Biochemist: What surface does this nanobody cover on its target, the large ribosomal subunit protein uL29 from Gammaproteobacteria?

Target sequence: MKLKQRREEVRNLSVEQINEQIMGLLRDQFNLRMQKATGQLGQVHLLKQVKRDIARLKTELTAKQKQAGK

Starting nanobody: QVQLVESGGGLVQPGGSLRLSCAASGFPVSTYNMAWFRQAPGKEREGVSWLNGRDGSTTYVDSVKDRFTISRHNANNTVYLQMNMLKPEDTAIYYCAATSILMDRYIQDNYIYWGQGTQVTVSS

Structural biologist: A largely helical one, mixing leucines with charged and polar side chains. The binder's CDR1 meets target Arg27 and Asp28, CDR2 lies near the target's N-terminus, and CDR3 reaches across target Leu32, Leu46, Gln49 and Asp53. Numbering is sequential along each chain, with no antibody scheme. All structures and effects here are computed predictions, plausible but not verified by measurement.

Biochemist: Each variant is compared with the template, the best design so far. What do p.Phe27Pro, p.Tyr32Leu, p.Arg54Gln and p.Asp109His do to the starting binder?

Structural biologist: Together they are predicted to be strongly deleterious. No reliable binding arrangement emerges. Tyr32 in CDR1 had hydrogen-bonded to target Arg27 and Asp28, which leucine's side chain cannot do, but no single change can be blamed.

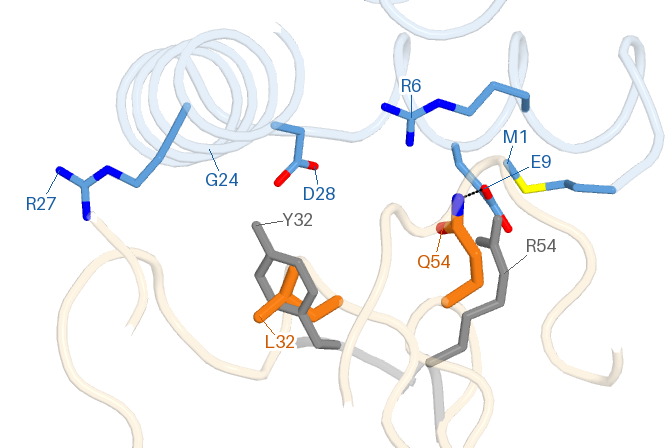
The changes p.Arg54Gln and p.Tyr32Leu near target Arg6, Glu9, Arg27 and Asp28, with old side chains gray, new ones orange and target residues blue. The close-ups each come from a single predicted structure, whose polar contacts are dashed; some don't hold up in repeat predictions, and the text doesn't count them.

Biochemist: What about p.Phe27Met, p.Tyr32His, p.Met103Ile and p.Ile112Arg?

Structural biologist: This set is also predicted to be strongly deleterious, and its placement is uncertain. Ile112 in CDR3 had rested against target Asp28 and Leu32. Arginine may suit that partly greasy spot poorly, though Tyr32 is replaced too.

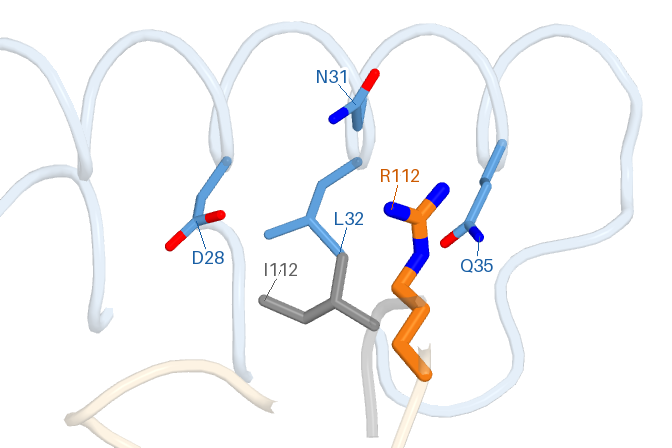
The change p.Ile112Arg beside target Asp28, Asn31, Leu32 and Gln35.

Biochemist: And p.Ser100Trp alone, in CDR3?

Structural biologist: On this template it is predicted to be highly deleterious. Serine only grazed target Leu25 and Asp28, and with tryptophan the binder finds no convincing position. Perhaps the starting arrangement cannot accommodate the large ring.

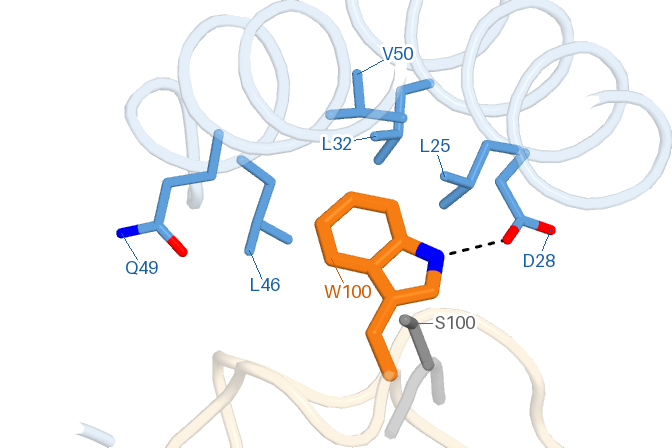
The change p.Ser100Trp among target Leu25, Asp28, Leu32, Leu46, Gln49 and Val50.

Biochemist: What does p.Arg54Gln do by itself, in CDR2?

Structural biologist: It is predicted to be strongly beneficial, and this variant becomes the template. Arginine made a salt bridge with target Glu9 but sat near the like-charged target Arg6. Glutamine merely brushes target Asn12, Leu13 and Gln17. Meanwhile, binder Thr31 and Tyr32 gain hydrogen bonds to target Gln21 and Gly24, respectively, although some CDR3 contacts go. Removing the charge may relieve repulsion and let CDR1 settle.

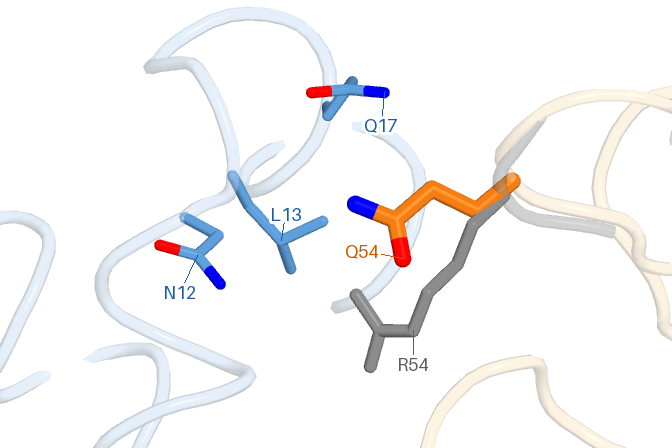
The change p.Arg54Gln near target Asn12, Leu13 and Gln17, with the old binder laid onto the new pose.

Biochemist: How does p.Leu102Ile fare in CDR3?

Structural biologist: It is predicted to be neutral, so the template stays. Leucine lay against target Asp53 and Leu57, with a backbone hydrogen bond to target Arg6. Isoleucine keeps Asp53 and meets target Leu25 and Val50 instead. One hydrophobic fit seems to be traded for another.

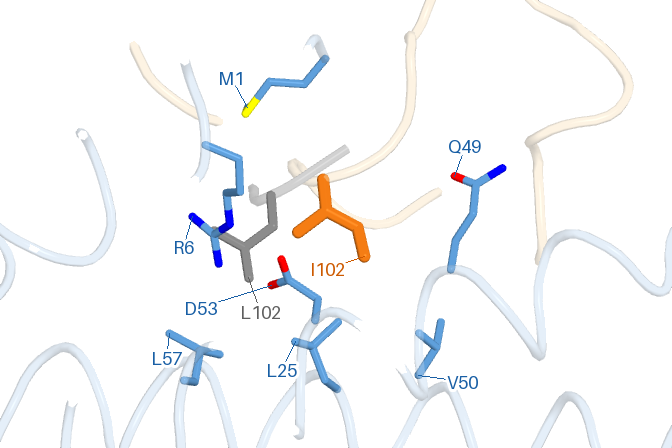
The change p.Leu102Ile among target Arg6, Leu25, Val50, Asp53 and Leu57.

Biochemist: What about p.Thr31Ile with p.Ser100Trp?

Structural biologist: The pair is predicted to be beneficial, and both enter the template. The binder shifts. Where serine hardly reached the target, Trp100 now nestles among target Leu25, Leu32, Leu46, Gln49 and Val50 and hydrogen-bonds to Asp28. That suits a large nonpolar ring carrying a hydrogen-bond donor. Ile31 keeps the backbone bond to target Gln21 and adds contact with Glu20. Tryptophan's earlier failure suggests that it depends on context, here Gln54, Ile31 or both.

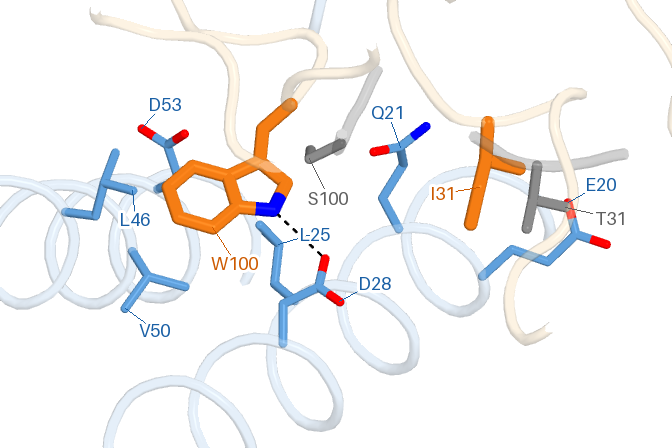
The changes p.Ser100Trp and p.Thr31Ile near target Glu20, Gln21, Leu25, Asp28, Leu46 and Val50.

Biochemist: And p.Trp100Ala with p.Met103Trp?

Structural biologist: That combination is predicted to be markedly deleterious. Alanine leaves the hydrophobic patch largely uncovered, and the binder moves. Met103 touched target Gln49, while Trp103 also reaches Leu46 and Val50 and hydrogen-bonds to Asp53. A ring there apparently cannot replace one at position 100.

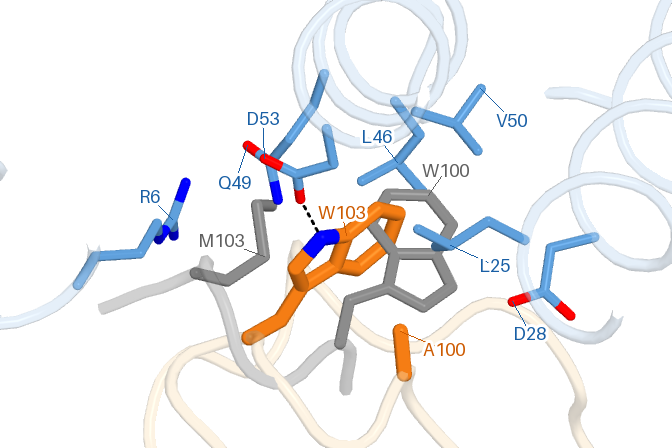
The changes p.Trp100Ala and p.Met103Trp near target Leu25, Asp28, Leu46, Gln49, Val50 and Asp53.

Biochemist: What happens with p.Pro28Thr and p.Trp100Ser?

Structural biologist: A large deleterious effect is predicted. Pro28 in CDR1 scarcely met target Arg27, and threonine makes no lasting contact. Ser100 only skims target Gln21, Leu25 and Asp28, so losing the ring is the likelier cause.

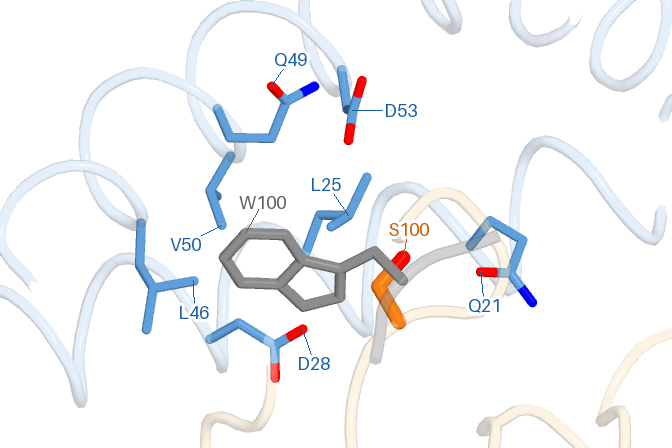
The change p.Trp100Ser near target Gln21, Leu25, Asp28, Leu46 and Val50.

Biochemist: How about p.Pro28Thr, p.Ile31Thr, p.Met103Arg and p.Ile112Leu?

Structural biologist: These are predicted to be beneficial, and all four pass into the template. Arg103 keeps methionine's contact with target Gln49, hydrogen-bonds to its backbone and forms a salt bridge with target Asp53, despite the nearby target Arg52 and Arg56. Thr31 retains isoleucine's contacts, Thr28 has no steady partner, and Leu112 keeps target Asp28 while losing Leu46. Binder Asn110 also gains a hydrogen bond to target Gln49. The salt bridge is an attractive explanation, but its contribution is not isolated.

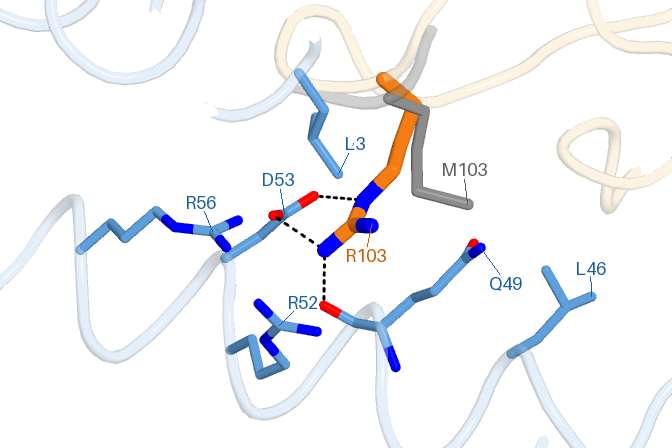
The change p.Met103Arg beside target Gln49, Arg52, Asp53 and Arg56.

Biochemist: What does p.Leu112Pro do?

Structural biologist: It is predicted to be severely deleterious. Leucine leaned on target Asp28, whereas proline only grazes target Gln43 and Leu46. Proline also restricts the backbone and lacks an amide hydrogen, so it may distort this end of CDR3.

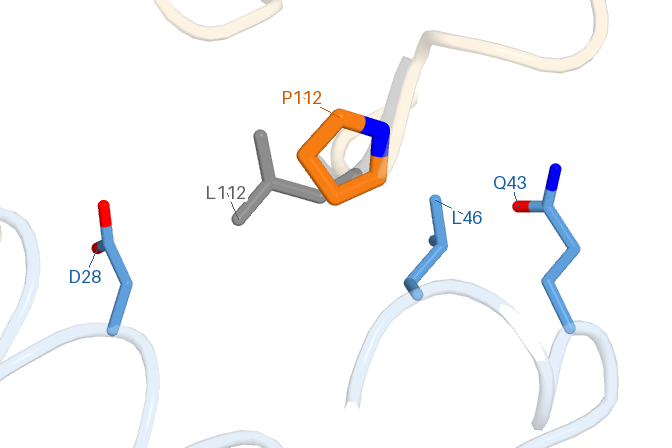
The change p.Leu112Pro near target Asp28, Gln43 and Leu46.

Biochemist: And p.Ile101Leu with p.Asn110His, both in CDR3?

Structural biologist: The prediction is strongly deleterious. Leu101 touches target Leu13 and Gln21 just as isoleucine did. His110 loses asparagine's hydrogen bond to target Gln49, and binder Arg103 loses its bond to that residue's backbone. Those losses may matter, though the altered branching at position 101 could too.

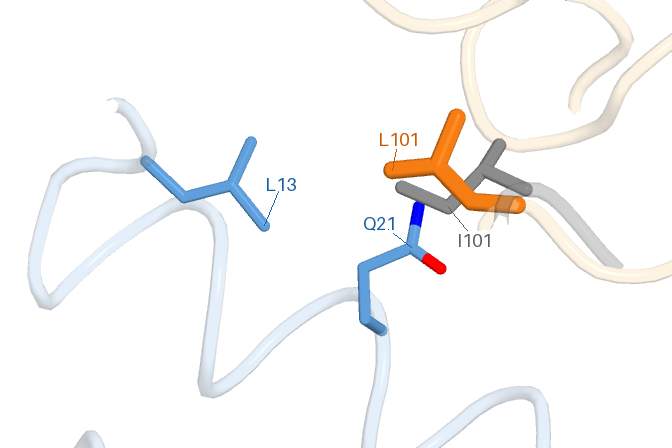
The change p.Ile101Leu beside target Leu13 and Gln21.

Biochemist: What about p.Leu112Asn with p.Tyr113His?

Structural biologist: They are predicted to be highly deleterious, with no dependable placement of the binder. Both original CDR3 residues lay against target Asp28, and Tyr113 hydrogen-bonded to it. The replacements may cover that area too poorly.

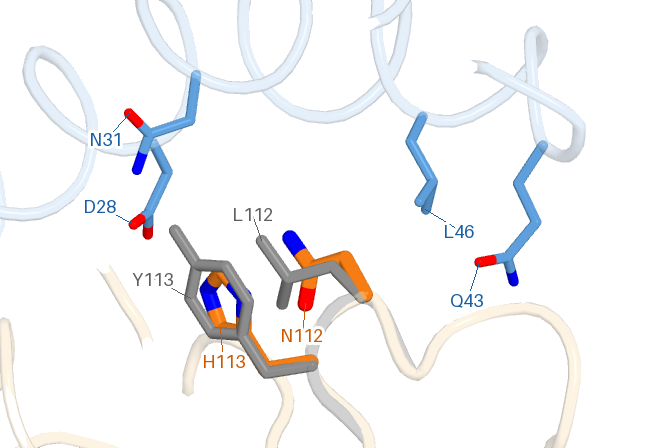
The changes p.Leu112Asn and p.Tyr113His near target Asp28, Asn31, Gln43 and Leu46, with the variant laid onto the template's pose.

Biochemist: And p.Tyr32Leu with p.Leu102Gly?

Structural biologist: This variant is predicted to be strongly deleterious as well, and how it would sit is unclear. It removes the hydroxyl-bearing ring that engaged target Arg27 and Asp28, along with the side chain covering target Val10, Asp53 and Leu57. Either loss might suffice.

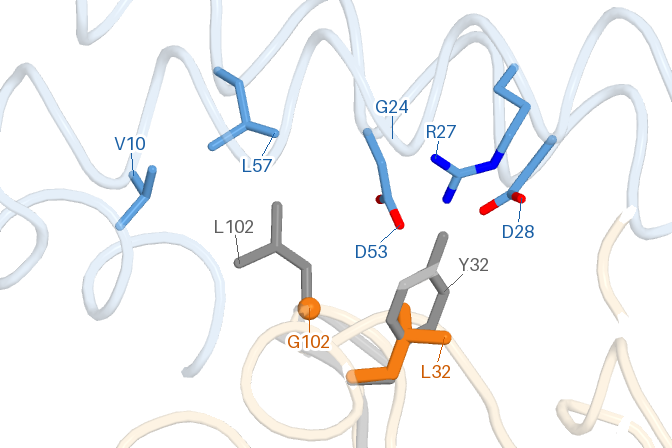
The changes p.Leu102Gly and p.Tyr32Leu near target Val10, Arg27, Asp28, Asp53 and Leu57, with the variant laid onto the template's pose.

Biochemist: How do p.Leu102Phe and p.Asn110Gly fare?

Structural biologist: The predicted effect is sharply deleterious, and no trustworthy complex emerges. Phenylalanine may be too bulky for leucine's place by target Val10 and Leu57. Glycine, however, cannot supply asparagine's side-chain bond to target Gln49 and may loosen the loop.

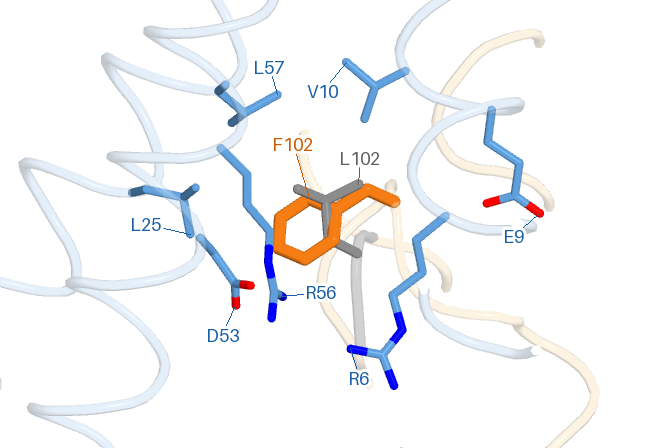
The change p.Leu102Phe among target Val10, Leu25, Asp53, Arg56 and Leu57.

Biochemist: What does p.Trp100Ser do alone?

Structural biologist: By itself it is predicted to be strongly deleterious. The ring's broad hydrophobic contact and hydrogen bond to target Asp28 give way to glancing contact with target Gln21, Leu25 and Asp53. The binder shifts, and its Gln54 loses a hydrogen bond to the target's Glu9 backbone. This isolates Trp100 as important to the template, probably as an anchor.

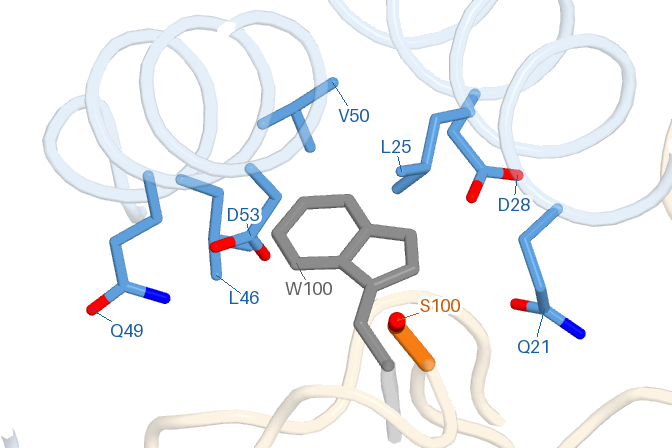
The change p.Trp100Ser among target Gln21, Leu25, Asp28, Leu46, Val50 and Asp53.

Biochemist: What about p.Tyr32His, p.Gln54Asn, p.Leu102Val and p.Leu112Ser?

Structural biologist: Together they are predicted to be markedly deleterious. His32 loses tyrosine's hold on target Arg27 and Asp28, and Ser112 hardly reaches Asp28. Asn54 keeps the bond to target Glu9 but loses Leu13, while Val102 preserves leucine's contacts. The binder shifts, drawing Trp100 away from target Leu32, Leu46 and Gln49. The tryptophan may therefore need its neighbours around target Asp28 to hold it in place.

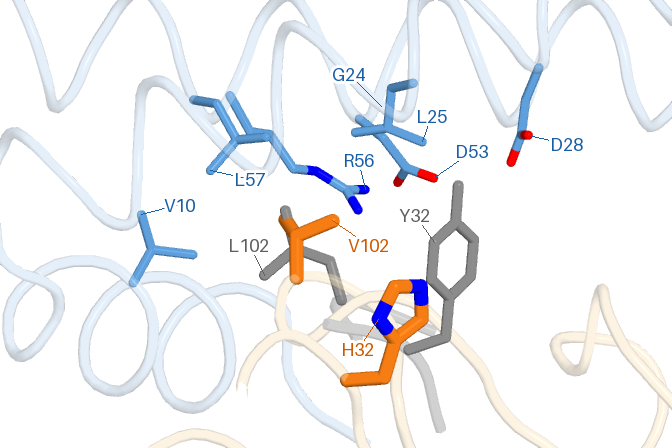
The changes p.Leu102Val and p.Tyr32His near target Val10, Arg27, Asp28, Asp53 and Leu57.

Biochemist: Which design is best overall?

Structural biologist: The template carrying p.Pro28Thr, p.Arg54Gln, p.Ser100Trp, p.Met103Arg and p.Ile112Leu. It is predicted to be far better than the start, with a confidently modelled interface.

Its sequence: QVQLVESGGGLVQPGGSLRLSCAASGFTVSTYNMAWFRQAPGKEREGVSWLNGQDGSTTYVDSVKDRFTISRHNANNTVYLQMNMLKPEDTAIYYCAATWILRDRYIQDNYLYWGQGTQVTVSS

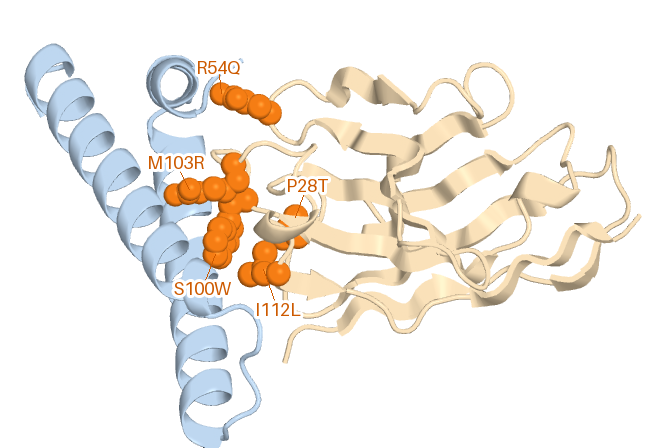
The whole final complex, with the target pale blue, the binder pale orange and side chains that differ from the start as orange spheres.

Biochemist: So what does this target want from a binder?

Structural biologist: The predictions favor tryptophan at binder position 100, covering target Leu25, Leu32, Leu46 and Val50 and bonding to Asp28. They favor neutral glutamine over arginine at 54, and tryptophan succeeds only in designs that have it.

They also favor keeping Tyr32, Leu112 and Tyr113 around target Asp28, a medium aliphatic side chain at 102 facing target Val10 and Leu57, Ile101 against target Leu13, and Arg103 and Asn110 engaging target Asp53 and Gln49. These preferences are less certain, because they mostly come from combined changes.

The clearest things to avoid are a small side chain at 100 once the ring is seated, arginine at 54 near target Arg6, and proline at 112.